Side-chain swaps in a nanobody against a HIT domain-containing protein

The target is a HIT domain-containing protein from Chloroflexota, or possibly one domain of it: MGTNFESRLSECVFCDVIANRVPRKVRYQDNELIVFENALDWVPIMYIIAPKVHLTQSEFWCSSLFLNATRVAVQIGESDAVNGFRLVSNFGDDAMQSQPHGHLHLLGGDHLGLYVDFPDKSEFWLKIYGQSAYDPKKFRALND

The starting nanobody, numbered sequentially rather than by an antibody scheme: EVQLVESGGGLVQAGGSLRLSCVASGIDIENKLLAWYRQPPGNERDWVATILKLGTNYADSVKGRFTVSRDNAKNTLYLQMNSLEPEDTATYYCWDYKSDIWGQGTLVTVSS

Modelled complex:
């Protein structure tokens, strides 16, 4: 019990997913990219699009393979999240980057709210929408 | 119901060419994510090529030799395979991302 294969995984979870050492549901992969489901399920569609080679976030975004990543991300987003999706990359601590391996988050299948959680936006909500807090039911009326 | 039916496999000598077809029904293939995979005898299935709305991609082992294309009027995906090598021997499958449906496969044997 003390030492097993999983106790000797790499220091990068995404490299372990790519090497099939940590199981995740893979939605798509090619020579350069892998798309797999996030362990989180906050919205119905939470995918991670990552380069198969370990690159930092900046290296990924500035790499020659990033065009393929954007083509795949948009294609999958339009296919799976028909009412809209968000593509997100986090850079650094203020953005709460948790993984050193570059990646895009593909989020969708539900109302996603504003793209910035902080700071308090009560005055913005009152000024623009006549309410002190975000209400996804108000924004979903167009789809019902 | 989505169905994919591959055809065009067969025996070919090294250096030869072959074109595989994948006829789709139950979906319109225009602008869809479709891919070719292959499974060599006794091995796992390997990615070969992907066609997207805005591009194509190929495995390094086939780049420059294989070309994926689609004929929207015939609702058919093609894989043109040139300069075939014995290592290309496999059962070739087409795959639709949206439905996660695979074809039955078509066997390609490349003799030396």
């Amino acid at each position: 019990m003390g030492t097993n294969f999983e106790s000797r995984l790499s220091e990068c979870v995404f490299c372990d997913v790519i090497a099939n050492r940590v199981p995740r549901k893979v939605r798509y992969q090619d020579n350069e990219l892998i798309v797999f489901e996030n362990a989180l399920d906050w919205v119905p569609i939470m995918y991670i699009i990552a380069p198969k080679v370990h690159l930092t976030q900046s290296e990924f975004w500035c790499s020659s393979l990033f065009l393929n990543a954007t083509r795949v991300a948009v294609q999958i987003g339009e296919s799976d999240a028909v009412n809209g999706f968000r593509l997100v990359s986090n850079f650094g601590d203020d953005a709460m980057q948790s993984q050193p391996h570059g990646h895009l988050h593909l989020l969708g299948g539900d109302h996603l709210g504003l793209y910035v959680d902080f700071p308090d936006k009560s005055e913005f909500w009152l000024k623009i929408y006549g309410q002190s807090a975000y209400d996804p039911k108000k924004f979903r009326a167009l789809n019902d | 119901e989505v169905q994919l039916v591959e055809s065009g496999g067969g025996l070919v000598q090294a250096g030869g060419s072959l074109r595989l077809s994948c006829v789709a029904s139950g979906i319109d293939i225009e602008n869809k994510l479709l891919a070719w995979y292959r499974q060599p005898p006794g091995n796992e299935r390997d990615w070969v090529a992907t066609i997207l709305k805005l591009g194509t991609n190929y495995a390094d082992s086939v780049k420059g030799r294989f070309t994926v294309s689609r004929d929207n009027a015939k609702n058919t995906l093609y894989l043109q395979m040139n300069s075939l090598e014995p290592e290309d021997t496999a059962t070739y499958y087409c795959w639709d991302y949206k439905s996660d449906i695979w074809g039955q496969g078509t066997l390609v044997t490349v003799s030396s």

All structures and effects here are computational predictions, judged at the binding interface, and none is measured.

1. Would the binder be predicted to bind better or worse after Leu33→Arg and Lys53→Asn? Far worse. In the parent sequence, here the starting design, Leu33 of CDR1 rests against the target's Tyr28 and Gln75, while Lys53 of CDR2 makes a backbone hydrogen bond to Gln75. The candidate has no reliable placement on the target. Burying a charged arginine where leucine fits may be costly, though either swap could be responsible.

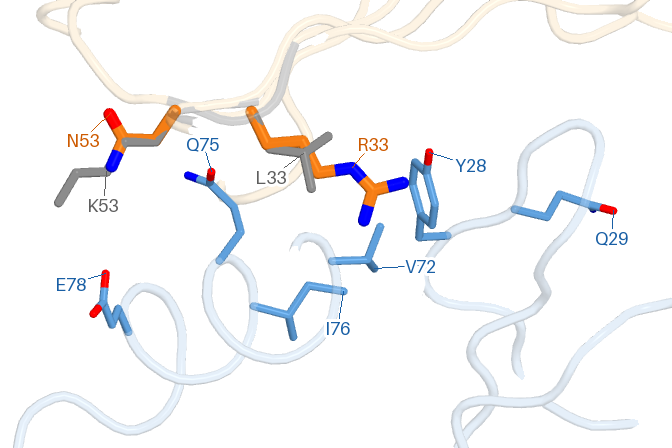
Leu33→Arg and Lys53→Asn, overlaid on the parent's pose near target Tyr28 and Gln75, with old side chains gray, new ones orange and target residues blue. These views use one predicted model apiece and draw its polar contacts as dashes; some don't hold up in repeat predictions, and the text doesn't count them.

2. Suppose Gly55→Tyr and Tyr97→Glu were introduced into the binder. What would happen to its predicted binding? It would probably weaken sharply. Gly55 in CDR2 only grazes the target's Arg71, but Tyr97 in CDR3 hydrogen-bonds to target Arg27 and Asp80 and lies against both, as well as Ile76. The model cannot settle on a complex. Losing the ring at 97 may matter, or tyrosine may crowd a spot suited to glycine.

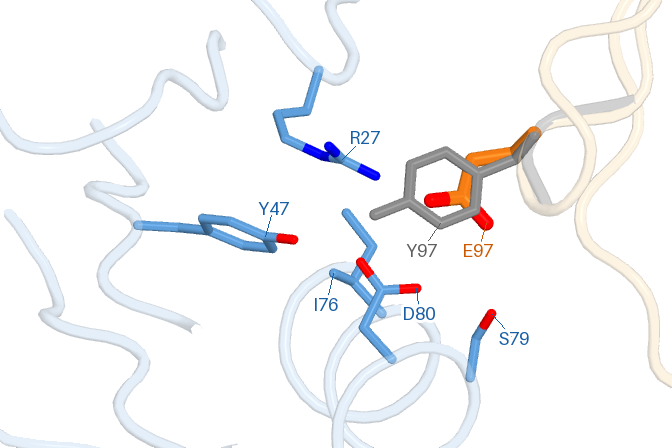
Tyr97→Glu, overlaid on the parent's pose beside target Arg27, Ile76 and Asp80.

3. How is predicted binding affected by Leu52→Tyr and Leu54→His? Very negatively. Both positions in CDR2 face a target helix: Leu52 nestles against its Arg71 and Gln75, and Leu54 makes a backbone hydrogen bond to Arg71. With polar rings replacing both leucines, no dependable binding arrangement emerges. The fit against the helix may be disturbed, but the two effects cannot be separated.

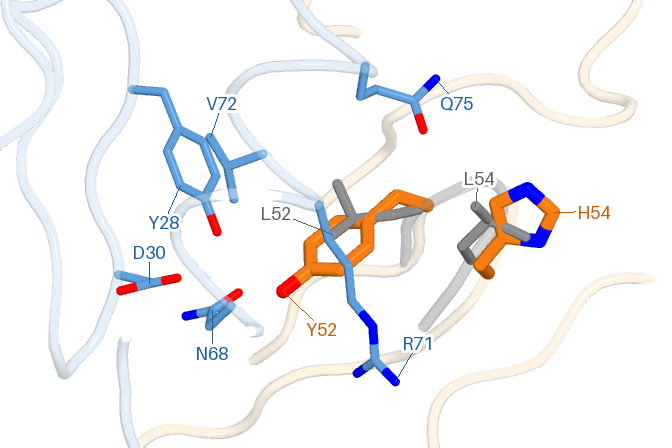
Leu52→Tyr and Leu54→His, overlaid on the parent's pose near target Arg71, Val72 and Gln75.

4. Should the binder be expected to bind better or worse after Leu52→Tyr, Lys53→Asn and Trp95→Tyr? Much worse. The first two swaps alter neighboring residues that both engage the target's Gln75. Trp95 in CDR3 only brushes target Arg27 and Tyr28, though its large ring could help support the loop. The candidate's position is too uncertain to read new contacts, so the parent sequence stays.

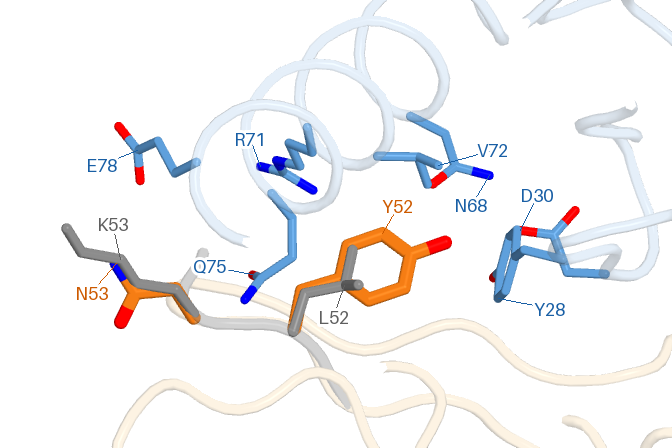
Leu52→Tyr and Lys53→Asn, overlaid on the parent's pose near target Arg71, Gln75 and Glu78.

5. Suppose the binder's CDR2 received Leu54→Tyr and Ala59→Asn. What would happen to its predicted binding? It would likely improve. Ala59 hardly reaches the target's Asn31, whereas the amide of Asn59 hydrogen-bonds to it. Tyr54 keeps only a light touch on target Arg71, without the earlier backbone bond, and the binder's Trp95 now leans on target Tyr28. The new bond and packing plausibly outweigh the loss. Both swaps enter the parent sequence.

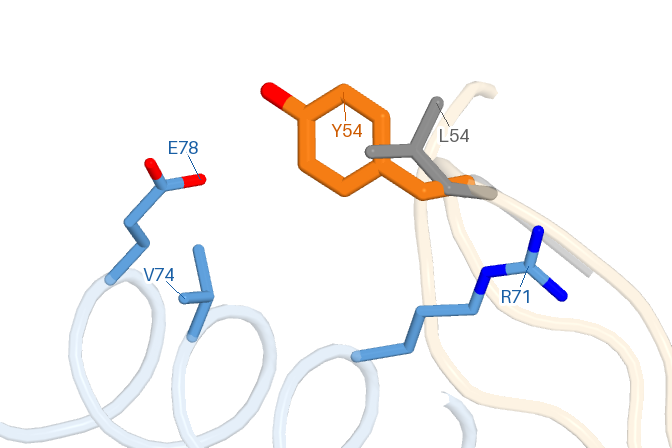
Leu54→Tyr, with target Arg71, Val74 and Glu78.

6. How is modelled binding affected by Leu52→Trp and Tyr54→Phe? Negatively, and by a wide margin. The binder's Leu52, seated against target Arg71 and Gln75, becomes a bulky double ring, while Tyr54, at the edge of Arg71, loses its hydroxyl. No convincing complex forms. Crowding at 52 seems the readier explanation, although this pair does not isolate it.

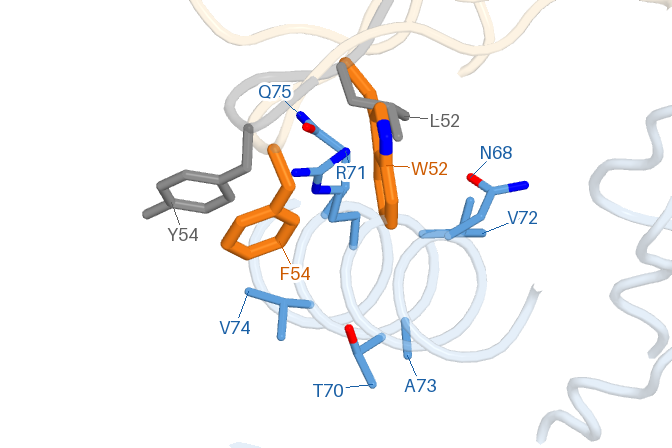
Leu52→Trp and Tyr54→Phe, overlaid on the parent's pose near target Arg71, Val74 and Gln75.

7. Would predicted binding be better or worse after Leu52→Tyr, Asn59→Ala and Ser99→Thr? Worse, apparently. Tyr52 does find room here, lying against the target's Arg71 and Val72 where leucine meets Arg71 and Gln75. Ala59 cannot make asparagine's hydrogen bond to target Asn31, and position 99 in CDR3 has no lasting contact either way. The decline may reflect the shifted packing, the missing bond or both.

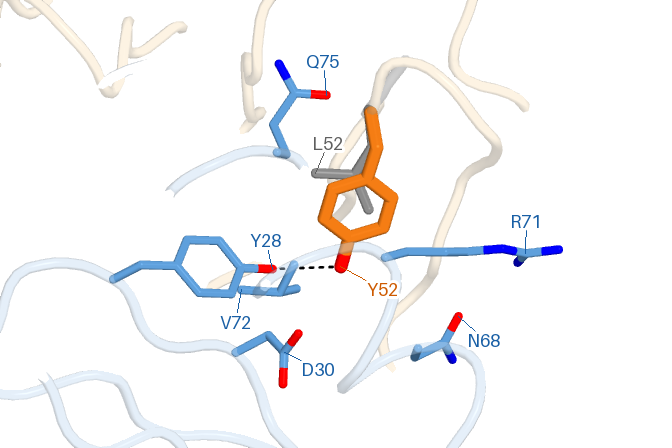
Leu52→Tyr, with target Arg71, Val72 and Gln75.

8. Suppose Tyr54→His and Asn59→Glu were introduced. What would happen to the binder's predicted binding? Probably little change at all. His54 skims the target's Arg71 just as tyrosine does. Glu59 only just reaches target Asn31, and the hydrogen bond disappears. That bond therefore seems dispensable, unless histidine compensates in some unseen way. The parent sequence keeps Tyr54 and Asn59.

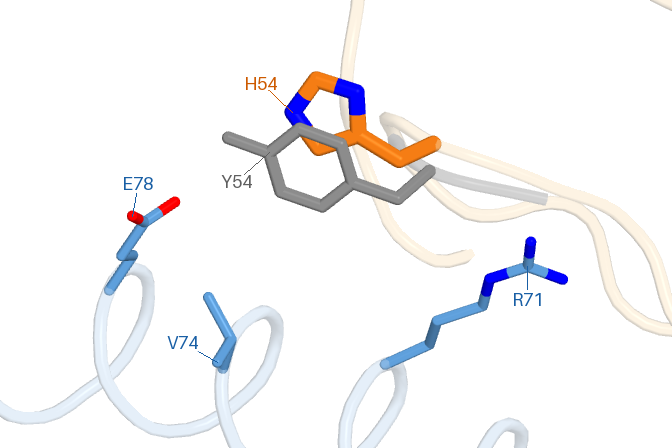
Tyr54→His, with target Arg71, Val74 and Glu78.

9. How is predicted binding affected by Lys32→Arg and Leu33→Ile in CDR1? Very negatively. Lys32 has only a glancing contact with the target's Gln75, while Leu33 fits against Gln75 and Tyr28. Both swaps look conservative, yet the model finds no trustworthy way to dock the candidate. Isoleucine branches closer to the backbone than leucine, so shape may count at 33, though arginine could also contribute.

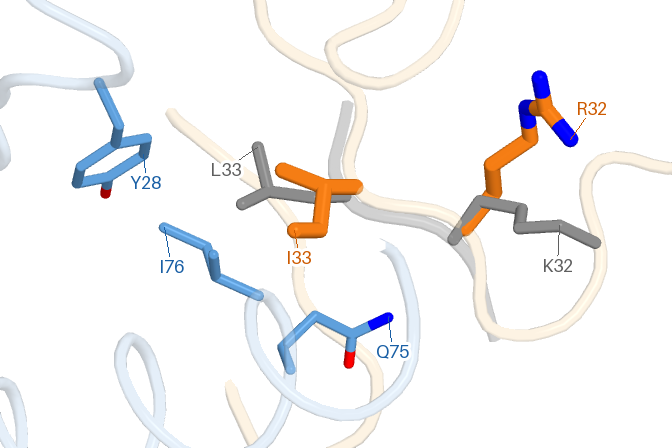
Leu33→Ile and Lys32→Arg, with target Tyr28, Gln75 and Ile76.

10. Would the binder be predicted to bind better or worse after Leu33→Ile and Leu52→Ile? Far worse. These leucines both press on the target's Gln75, with Leu33 also meeting Tyr28 and Leu52 meeting Arg71. The candidate's placement becomes unreliable even though side-chain volume and hydrophobicity hardly change. This suggests that at least one of the two sites depends on leucine's particular shape.

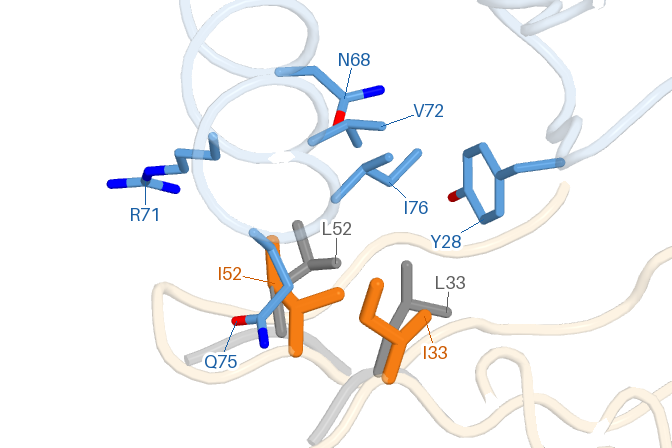
Leu52→Ile and Leu33→Ile, with target Tyr28, Arg71 and Gln75.

11. Suppose CDR3 received Tyr97→Asp and Ser99→Thr. What would happen to predicted binding? It would likely improve. Asp97 trades tyrosine's contacts with target Arg27, Ile76 and Asp80 for a salt bridge to Arg27, while Thr99 stays clear of the target. Elsewhere, binder Asp46 gains a hydrogen bond to target Asn31, and binder Trp47 and Tyr54 settle against target Glu32 and Val74 respectively. Binder Lys98 loses its bonds to target Ser79 and Asp80. The new charge pair plausibly helps. Candidate 2 also has an acid at 97, but a longer one, accompanied by Gly55→Tyr. Asp97 and Thr99 are carried forward.

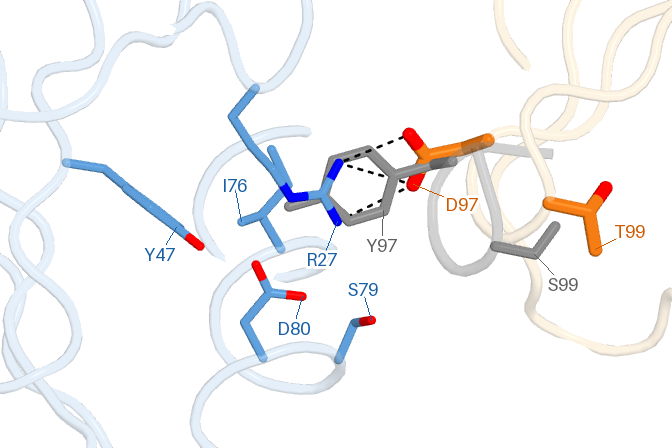
Tyr97→Asp and Ser99→Thr, with target Arg27, Ser79 and Asp80.

12. How is computed binding affected by Leu33→Phe, Asn57→Phe and Asn59→Arg? Negatively, to a large degree. Asn57 in CDR2 lies against the target's Asn68 and hydrogen-bonds to its backbone and to Arg71, bonds a phenyl ring cannot make. Phe33 adds bulk where leucine meets target Tyr28 and Gln75. Asn59 by now only grazes target Asn31, so the other two swaps are likelier reasons why no clear complex appears.

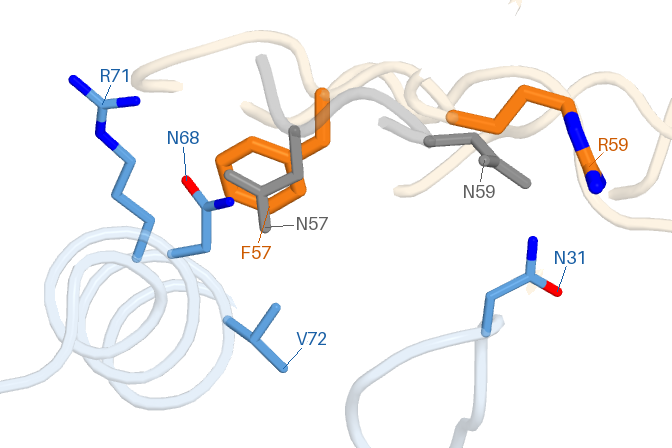
Asn57→Phe and Asn59→Arg, with target Asn31, Asn68 and Arg71.

13. Should the binder be expected to bind better or worse after Tyr54→Phe, Gly55→Ala and Asn57→Thr? Much worse. In the parent sequence, Tyr54 rests on target Val74, Gly55 skims Arg71, and Asn57 bonds to Asn68 and Arg71. The candidate has no well-defined position on the target. Threonine may be too short to replace the amide, and alanine may restrict a backbone turn that glycine allows; neither is tested alone.

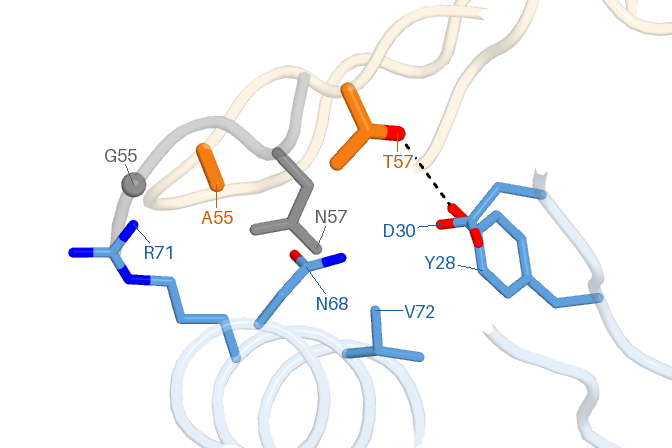
Asn57→Thr and Gly55→Ala, with target Asn68, Arg71 and Val72.

14. Suppose Asp28→Thr, Ile29→Val and Tyr58→Trp were introduced into the binder. What would happen to its predicted binding? It would likely improve. Positions 28 and 29 in CDR1 make no persistent contact with the target before or after, and Trp58 in CDR2 brushes target Glu32 as lightly as tyrosine does. These contacts do not explain the gain, which might come from loop shape. All three swaps join the parent sequence.

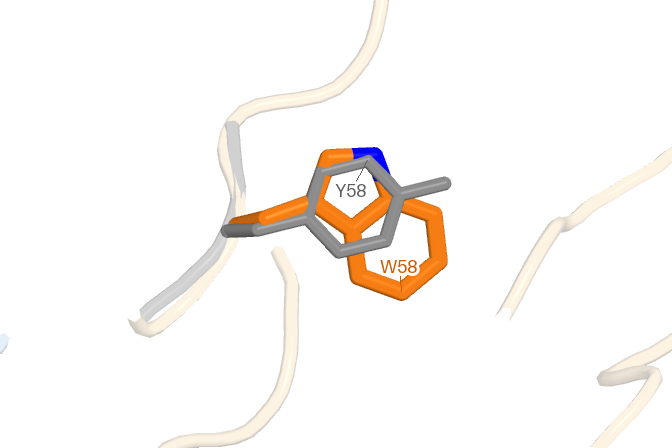
Tyr58→Trp, with no target residue near enough to be drawn.

15. How is predicted binding affected by Thr50→Met and Asn57→Tyr in CDR2? Very negatively. Thr50 both hydrogen-bonds to the target's Tyr28 and sits against it, and Asn57 bonds to target Asn68 and Arg71. The model cannot place the candidate with any assurance. Methionine lacks threonine's hydroxyl and tyrosine far outgrows asparagine, so either may spoil a short-range polar fit.

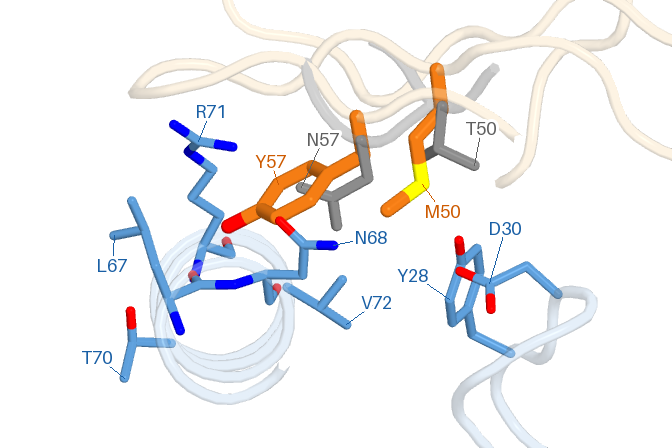
Asn57→Tyr and Thr50→Met, overlaid on the parent's pose near target Tyr28, Asn68 and Arg71.

16. Would the binder be predicted to bind better or worse after Thr56→Asp and Asp97→Gln? Far worse. Neutral Gln97 gives up the salt bridge to target Arg27, instead bonding to its backbone and touching Ile76. Asp56 in CDR2 loses the backbone hydrogen bond that Thr56 makes to target Arg71. Binder Asn57 also loses its bonds to target Asn68 and Arg71, and binder Asp46 its bond to target Asn31. New contacts from binder Leu33 to target Ile76 and from binder Asn59 to target Asn31 apparently cannot compensate. The parent sequence stays.

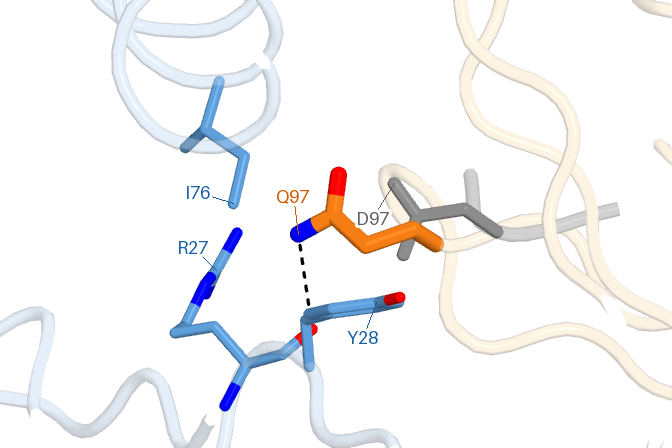
Asp97→Gln, with target Arg27, Tyr28 and Ile76.

The best design overall is candidate 14, which carries Asp28→Thr, Ile29→Val, Leu54→Tyr, Tyr58→Trp, Ala59→Asn, Tyr97→Asp and Ser99→Thr. It is predicted to bind far better than the start, and its interface is modelled with confidence.

Its sequence is: EVQLVESGGGLVQAGGSLRLSCVASGITVENKLLAWYRQPPGNERDWVATILKYGTNWNDSVKGRFTVSRDNAKNTLYLQMNSLEPEDTATYYCWDDKTDIWGQGTLVTVSS

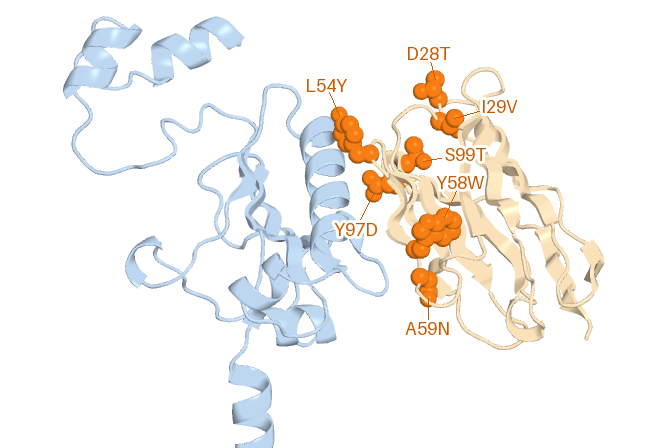
The whole final complex, with the target pale blue, the binder pale orange and side chains that differ from the start as orange spheres.

The predictions favor a binder that spans the target's Arg27–Tyr28 strand, the following loop and the helical stretch from Asn68 to Asp80. At the center they favor leucines at binder positions 33 and 52, packed against target Tyr28, Arg71, Val72 and Gln75. Around these they favor compact polar side chains: Thr50 for target Tyr28, and Asn57 for target Asn68 and Arg71. Binder Asn31 and Lys53 add backbone bonds to target Gln75, as Thr56 does to Arg71, while framework Asp46 and Trp47 engage the target's loop at Asp30 and Asn31.

Toward the edges, the favored design pairs opposite charges: binder Asp97 with target Arg27, Lys53 with Glu78, and Lys98, its contact restored, with Asp80. Binder Tyr54 covers target Val74 and bonds to Glu78, though histidine there and glutamate at 59 appear tolerable together in an earlier parent. Binder Asp60 remains close to the like-charged target Glu32, an untested possible weakness.

The predictions argue against replacing either central leucine, even with isoleucine, and against enlarging Gly55, displacing Thr50 or Asn57, or removing the charge of Asp97. Every candidate changes several residues at once, so each of these cautions is an inference from combinations.